The target is a bacterial PEP-CTERM protein-sorting domain-containing protein: MTRFGKAVLAGVAAIGLGMSSAQAALSVSGSVGGAPTGTIRFNFDDLPLGTAGGASTAVNSTDQIIVNITTNGQAVQGSATGVYAAPFLSGGNGTGFGLGGSNQADGVNATTYLTSGSTGSVAAAQVELVLPFSATYFGILWGSVDSYNTLFFYDGATLVGSVTGSDVTASPNGNQGVNGTLYVNIESTLGFNRVVARSSSFAFEFDNVALSAAPIPAPASLALLGLGLLGLGAVRRGRRARA

The starting binder is a nanobody (VHH): QVQLQESGGGLVQAGGSLRLSCAASERTDSINYMGWFRQGPGKEREFAAAISWNGGIPYYADSVKGRFTISRDNDKNTVYLQMNSLKPDDTAVYYCAADEGFDLSLDDEFDEDFYWGQGTQVTVSS

A model of the two together, with the target as the first chain:
């Protein structure tokens, strides 16, 4: 089904609104073994399947993410050919995300995860994560990394920054196995309290979210020195905003 | 197809108050946010306030925090913007918006999820 009425009604007003000027610097890294220790971790296994969303409680605290889902996003288990694929856990990317803070086994994820798609390519499909506090770290098991998958980070209504699949890896290819699924660490110089997952093409599948409001120990940041250099990380190494 | 109808605009002296209303033509489970954007003379349209449909969580632009209050009536598919302590800089056309997504801003390329009202003029005189 198409969105005829919205496109017609919004056609003139849809253009030209700029962001507020201040935008965070986002550092993006992949890791082996999942999120850093000391993070608050969410596996979404307590959500109902389908579009209802709701409160998801951390496995290692009483904090909750409120999950809101458009009609084309879902909480699901398993895979549906041509629609969504369960994220593939590798290299211990499920560490500390299981029941009671146990480890999830490597392989195809057999538990509940979130997807911003339900059938084919639906650019309007979104999943919103309303965070329990203002965070500066966001970790995520990012399945089938593709260039058309985007995370948007907000402080209330203000866009703080975004991360695409191309920011996560130099050659995003949508592989549903070990070579296309990463545990992604995102650090921000500004706080955020909402995260929106969107795809402009096929589904964006994810699980295993980790949060922190405090600085994270450096091991993950060191793992990304190569990626920063490839992205002309001279800007990040120059540290113009350290004050 | 959702249509939005604003009301409550007008002329008011600085320091005064107005209350805007926006009624959606039909109830739809797909609207996640409703709120207000505004466009002042010679300025670009900017976010003013929005409220989430799930949980009733309000969000405000810094320029209106503490002076404006957004609220909703789910049974009437209506949002209200109570505008207090109005300033000449609040002079603008105020547009109601309904969002089937979660963006709250028009900063990304996926703004086709928005429904827009025709706008209501608010003029704050010195």
């Amino acid at each position: 089904m198409t969105r005829f009425g919205k496109a017609v009604l919004a056609g003139v007003a849809a253009i030209g609104l700029g962001m507020s000027s201040a935008q965070a610097a986002l550092s993006v890294s992949g890791s082996v073994g999942g999120a850093p220790t000391g993070t608050i971790r969410f596996n979404f296994d307590d959500l109902p399947l389908g579009t209802a969303g709701g409160a998801s409680t951390a496995v290692n605290s009483t904090d909750q993410i409120i999950v809101n889902i458009t009609t084309n996003g879902q909480a699901v288990q398993g895979s549906a050919t041509g629609v969504y694929a369960a994220p593939f856990l590798s290299g211990g990317n499920g560490t500390g995300f299981g029941l009671g803070g146990s480890n999830q086994a490597d392989g195809v994820n057999a538990t509940t995860y979130l997807t911003s798609g339900s059938t084919g390519s639906v650019a309007a499909a979104q999943v919103e994560l309303v965070l329990p506090f203002s965070a500066t770290y966001f970790g995520i098991l990012w399945g089938s990394v593709d260039s058309y998958n985007t995370l948007f980070f907000y402080d209330g209504a203000t866009l703080v920054g975004s991360v695409t699949g191309s920011d996560v890896t130099a050659s995003p290819n949508g592989n549903q196995g070990v070579n296309g699924t990463l545990y992604v660490n995102i650090e921000s110089t500004l706080g955020f309290n909402r995260v929106v997952a969107r795809s402009s093409s096929f589904a964006f599948e994810f699980d295993n979210v980790a949060l922190s409001a405090a600085p994270i120990p450096a091991p993950a940041s060191l793992a990304l020195l190569g990626l920063g250099l490839l992205g002309l990380g001279a800007v990040r190494r120059g540290r113009r905003a350290r004050a | 197809q959702v249509q939005l109808q604003e009301s409550g605009g007008g002329l008011v002296q600085a320091g005064g108050s107005l209350r805007l209303s926006c009624a959606a033509s039909e109830r739809t489970d797909s609207i996640n946010y409703m709120g207000w954007f505004r466009q002042g003379p010679g300025k670009e349209r900017e976010f003013a306030a929005a409220i989430s449909w799930n949980g009733g969580i309000p969000y405000y632009a810094d320029s209106v925090k503490g002076r404006f209050t957004i609220s909703r009536d789910n049974d009437k598919n209506t949002v209200y913007l109570q505008m207090n302590s109005l300033k000449p800089d609040d002079t603008a056309v105020y547009y109601c918006a309904a969002d089937e997504g979660f963006d709250l801003s028009l900063d990304d390329e996926f703004d086709e999820d928005f429904y827009w009202g025709q706008g209501t003029q608010v003029t704050v005189s010195s």

Residues are numbered sequentially along each chain, without an antibody numbering scheme. All structures and effects on binding described here are computed from a model of the interface, and none is measured.

The site lies mostly on target strands, where polar side chains (N68, Q126, E128, R194, R198) mingle with aliphatic and aromatic ones (I69, V127, V130, F152, Y154, V196). Loops contribute T70, G156 and A157. From the nanobody's CDR3, F102 lies across the strands, L104 rests against target A157 and R194, and F110 and D113 converge on target R198. CDR1 reaches target E128 through Y33, Y59 of CDR2 contacts target G156 and R194, and framework F47 leans on target A157. Each variant is built from and compared with the template, the best design up to that point.

The first variant carries S105→P in CDR3, where the serine only grazes target Y154 and A157. The change is predicted to impair binding, and the starting design remains the template. No reliable bound arrangement emerges, so the proline's contacts are unknown. Its ring restricts the backbone and removes an amide hydrogen, either of which might disturb the loop.

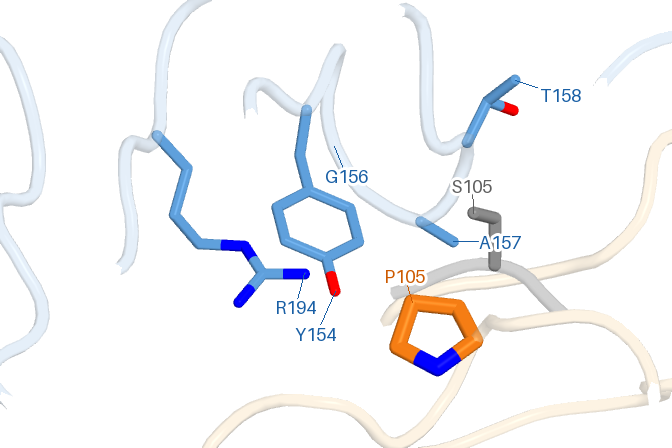
S105→P near target Y154 and A157, with the old side chain in gray, the new one in orange and target residues in blue. Dashes in these pictures mark polar contacts in a single prediction; the discussion ignores those that don't recur across predictions.

In CDR2, I57→R replaces an isoleucine that has no consistent partner on the target. This variant is predicted to improve binding and becomes the template. The arginine forms a salt bridge with target E128 and lies against V130, while the nanobody shifts and its D113 loses a hydrogen bond to target Q126. Reach and charge probably both matter: arginine can bring a positive group to the carboxylate while laying its long side chain beside the valine.

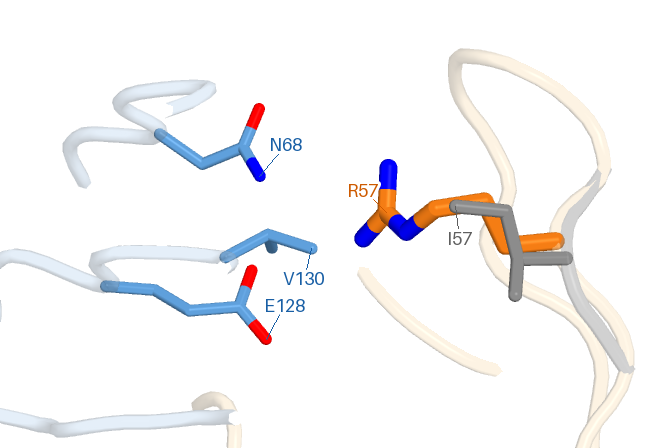
I57→R with target N68, E128 and V130.

S105→N returns to the CDR3 serine, which now brushes target Y154, A157 and L159. Predicted binding is essentially unchanged, and the serine stays. The asparagine makes a hydrogen bond to the backbone of target A157, but the binder moves and its D108 comes away from target L159. The gain and loss may cancel, and an exposed hydrogen bond often adds little because it replaces one to water.

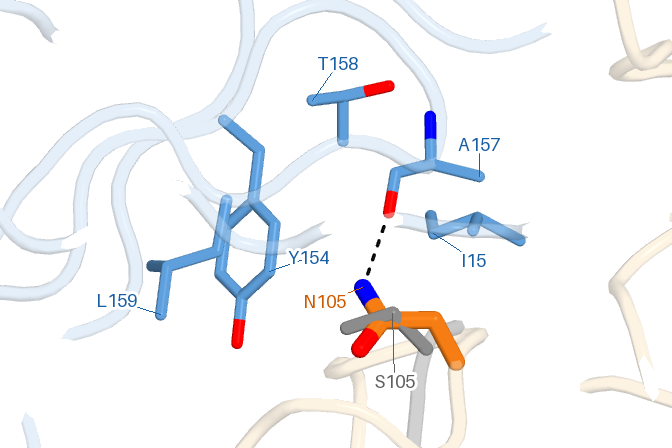
S105→N beside target Y154, A157 and L159.

F110→D puts a small acid in place of the CDR3 ring that rests on target F152 and R198. The predicted effect on binding is negligible, so the template keeps F110. In the shifted complex, the aspartate has only a glancing contact with target K6, and binder D108 loses both its hydrogen bond to target Y154 and its contact with L159. The contacts do not explain why these losses are tolerated.

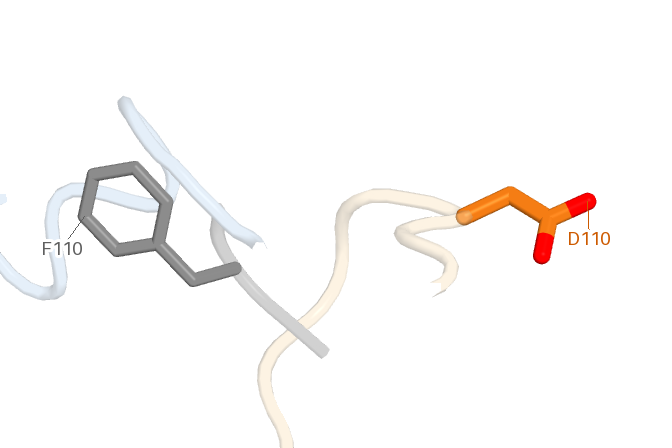
F110→D, with the old binder superimposed on the new pose and no target residue near enough to draw.

F102→I alters the CDR3 residue that spans target N68, I69, T70, Q126, V127, E128 and V196, and whose backbone forms hydrogen bonds to Q126 and R194. It is predicted to impair binding severely and is set aside. The model cannot place this variant with confidence. Since isoleucine is also hydrophobic, the likely issue is shape: a shorter, branched side chain cannot cover the same surface as a flat ring, and may also unsettle the backbone hydrogen bonds.

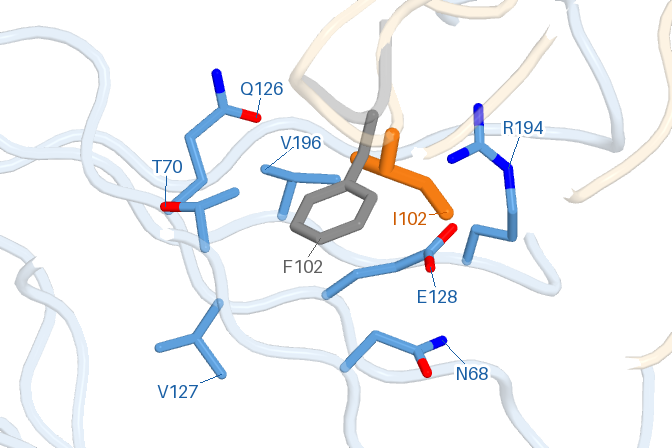
F102→I, superimposed on the earlier design's pose, among target N68, T70, Q126, E128 and V196.

The next variant combines R57→Y with D113→M. In the template, R57 pairs with target E128 and touches V130, while D113 in CDR3 forms a salt bridge with target R198. Together the changes are predicted to impair binding greatly, and neither is kept. The binder repositions, leaving the tyrosine without a stable contact and the methionine just skimming target A124 and Q126. Removing two charge pairs is a plausible cause, although their separate costs cannot be read from this variant.

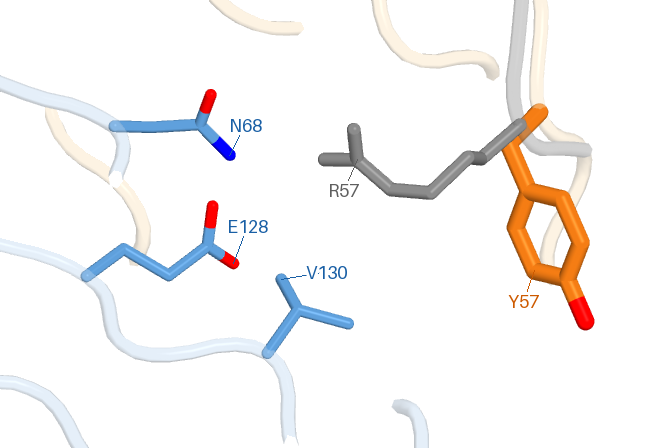
R57→Y with target N68, E128 and V130.

N32→Q in CDR1 and D103→H in CDR3 together replace two lightly engaged residues, which graze target T70 and Y154 respectively. The pair is predicted to improve binding, and both changes join R57 in the template. Q32 remains peripheral, near target I69 and T70. H103 forms hydrogen bonds to target Q126, Y154 and R198 and nestles against F152, Y154, V196 and R198. As the binder settles, the backbone of its E109 gains a hydrogen bond to target R198, while L104 leaves target R194 and D108 leaves target Y154 and L159. Histidine seems suited to this mixed patch, offering both a flat face and hydrogen-bonding nitrogens, but this variant alone cannot divide the credit.

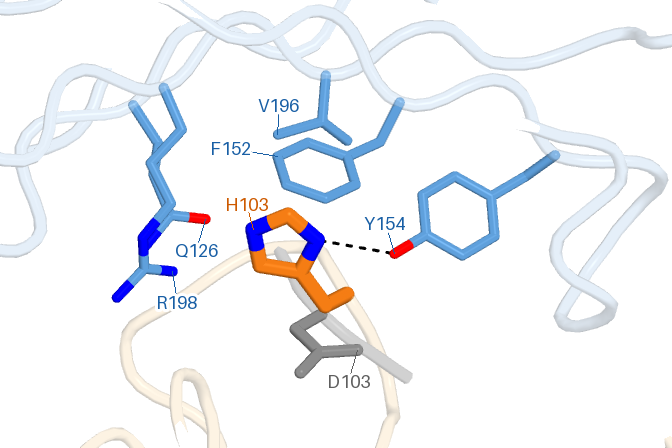
D103→H among target Q126, F152, Y154, V196 and R198.

D111→K reverses the charge of a CDR3 residue that makes no persistent contact with the target. Binding is predicted to improve, and the lysine is carried forward. The binder's placement shifts, yet K111 finds no steady partner either, so direct contacts offer no explanation. One possibility is that it eases repulsion within a very acidic loop.

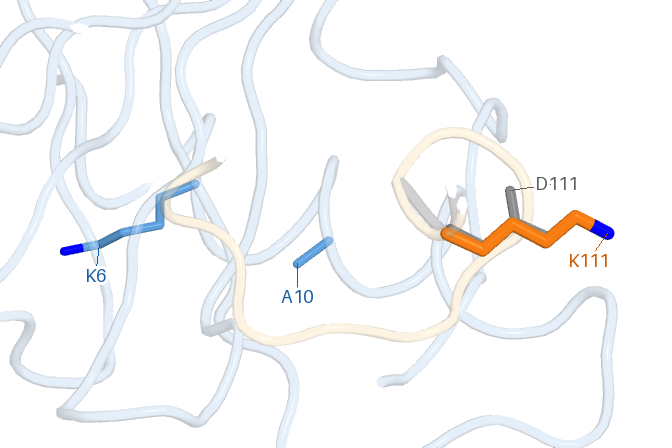
D111→K with target K6 and A10.

Q32→N restores the original CDR1 residue in place of a glutamine that lightly touches target I69 and T70. The change leaves predicted binding about where it is, and Q32 stays in the template. The asparagine keeps only a faint contact with T70. Because either amide serves in this background, the earlier paired gain probably comes from H103.

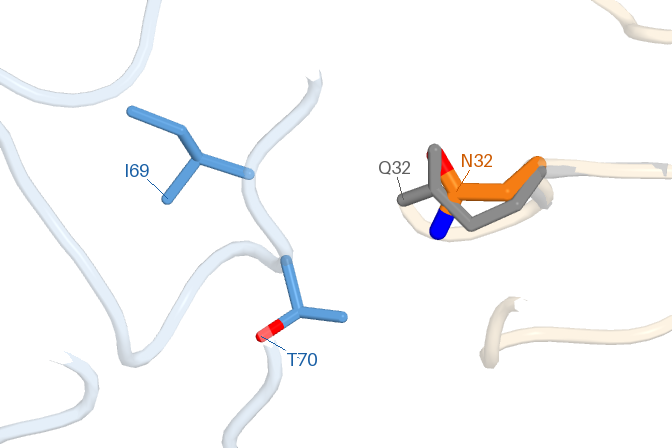
Q32→N next to target I69 and T70.

Another variant joins Q32→I to H103→G. The glutamine sits at the margin by target I69 and T70, whereas the histidine engages target Q126, F152, Y154, V196 and R198. A large impairment of binding is predicted, and the template stands. I32 merely brushes T70, G103 offers only a backbone hydrogen bond to target R194, and binder Y33 no longer lies against target E128. Loss of the histidine's network is the likeliest cause, perhaps compounded by glycine's flexibility, though a cost from the isoleucine cannot be excluded.

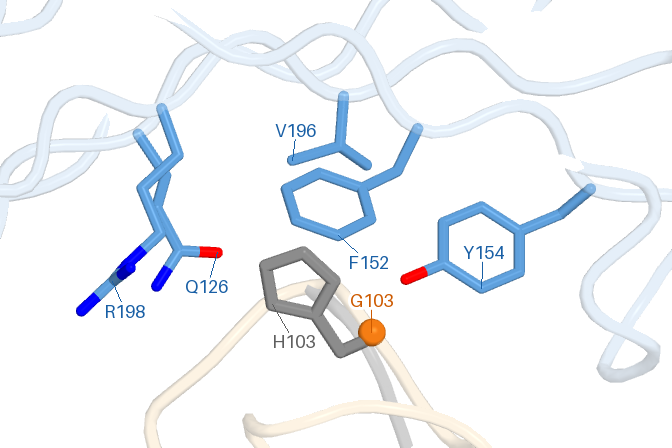
H103→G with target Q126, F152, Y154, V196 and R198.

F110→E places an acid where the binder's phenylalanine still meets target F152 and R198. This change is predicted to impair binding and is not adopted. The glutamate makes scant contact with target Y154. In the altered pose, binder H103 gains a backbone hydrogen bond to Y154 but stops packing against R198. Since aspartate is tolerated here in an earlier template, the ring is not always essential. It may matter more once H103 shares its target partners, or the two acids may simply be accommodated differently.

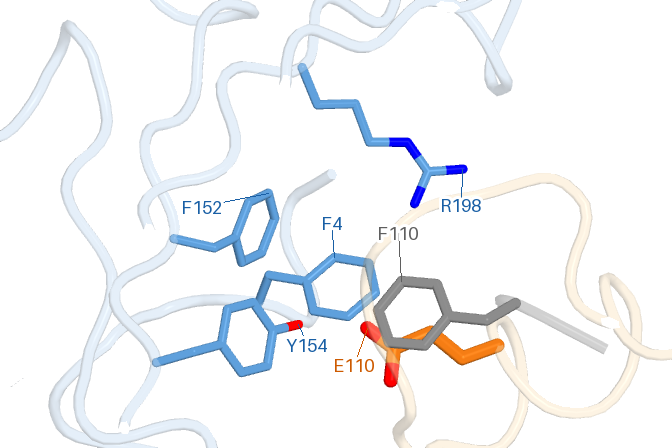
F110→E near target F152, Y154 and R198.

Y33→L is tested together with S105→A. The CDR1 tyrosine both lies against target E128 and forms a hydrogen bond to it, while the serine has no regular contact in this template. The combination is predicted to impair binding sharply and is dropped. L33 fails to engage the target, and A105 only grazes target Y154. With the binder displaced, F102 loses target I69, and H103 loses its packing with target Y154 and its hydrogen bond to R198. This suggests that Y33 helps hold CDR3 in position over the site, although the alanine may contribute to the disruption.

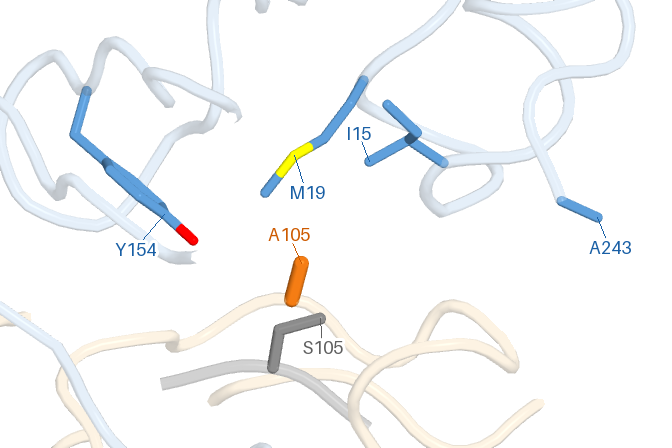
S105→A with target I15, M19, Y154 and A243.

Y33→N and E100→N change the same tyrosine, the partner of target E128, along with a CDR3 glutamate that skims target T70. This pair is predicted to impair binding heavily, leaving the template as it is. The modelled complex is too uncertain to assign new contacts. Asparagine can donate a hydrogen bond but, like leucine, lacks tyrosine's reach and ring. That would fit both results at position 33, though neither variant isolates it.

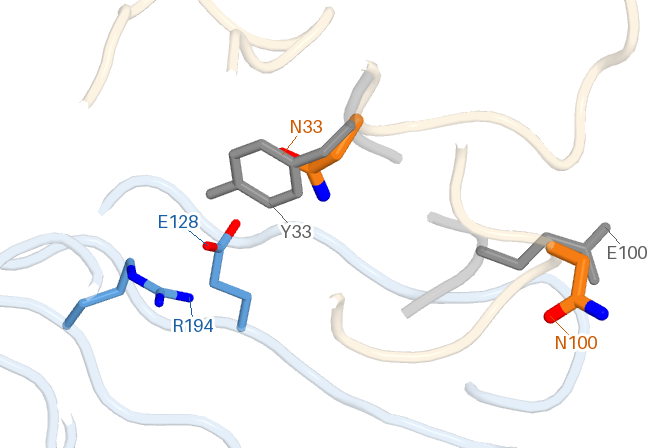
Y33→N and E100→N, superimposed on the earlier design's pose, with target E128 and R194.

R57→H exchanges the CDR2 arginine that pairs with target E128 and rests on V130. The prediction is impaired binding, so arginine is retained. Histidine, shorter and mostly uncharged at neutral pH, makes no lasting contact. Isoleucine and tyrosine also find no partner here, which supports the inference that this position needs a long, positively charged side chain.

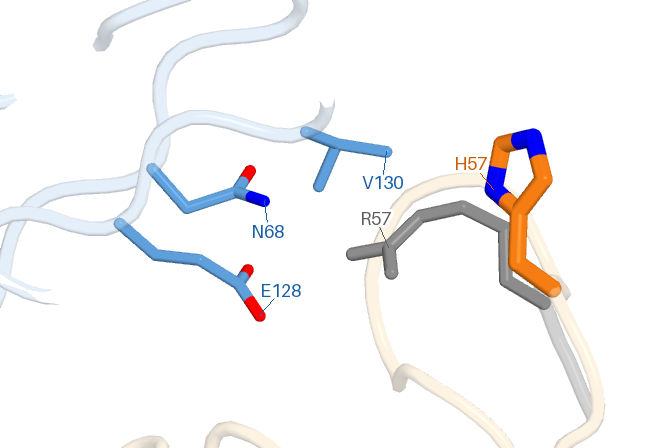
R57→H with target N68, E128 and V130.

The best design overall carries N32→Q, I57→R, D103→H and D111→K: QVQLQESGGGLVQAGGSLRLSCAASERTDSIQYMGWFRQGPGKEREFAAAISWNGGRPYYADSVKGRFTISRDNDKNTVYLQMNSLKPDDTAVYYCAADEGFHLSLDDEFKEDFYWGQGTQVTVSS

It is predicted to bind far better than the starting nanobody, and its interface is modelled with confidence.

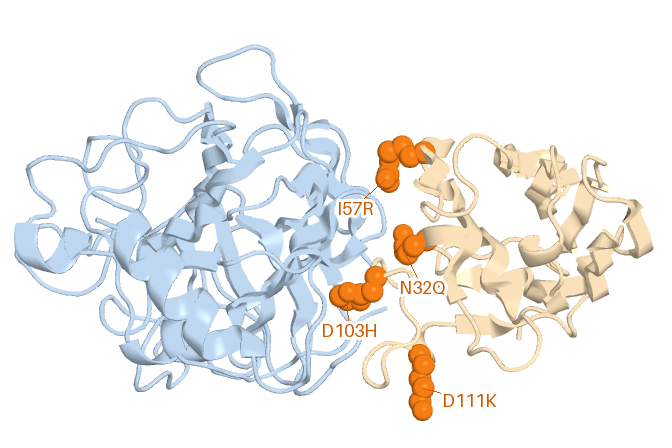
The whole final complex, with the target in pale blue, the binder in pale orange and side chains that differ from the start as orange spheres.

Against this target, the predictions favor rings laid on the strands and flanked by complementary charges. Binder position 102 calls for a broad aromatic side chain such as phenylalanine, with its backbone bonded to target Q126 and R194. At 103, histidine supplies packing and hydrogen bonds to the patch around target Y154 and R198. Target E128 is best met by arginine at binder position 57 and probably tyrosine at 33. Target R198 is met by binder F110, whose value appears to depend on context, and by D113, which also bonds to target Q126 in the final complex but is never changed alone. At the margins, lysine is favored over aspartate at 111, and either amide serves at 32. The predictions argue against proline at 105, isoleucine at 102, glutamate at 110 alongside H103, and changes that strip away the ring at 103 or the partners of target E128.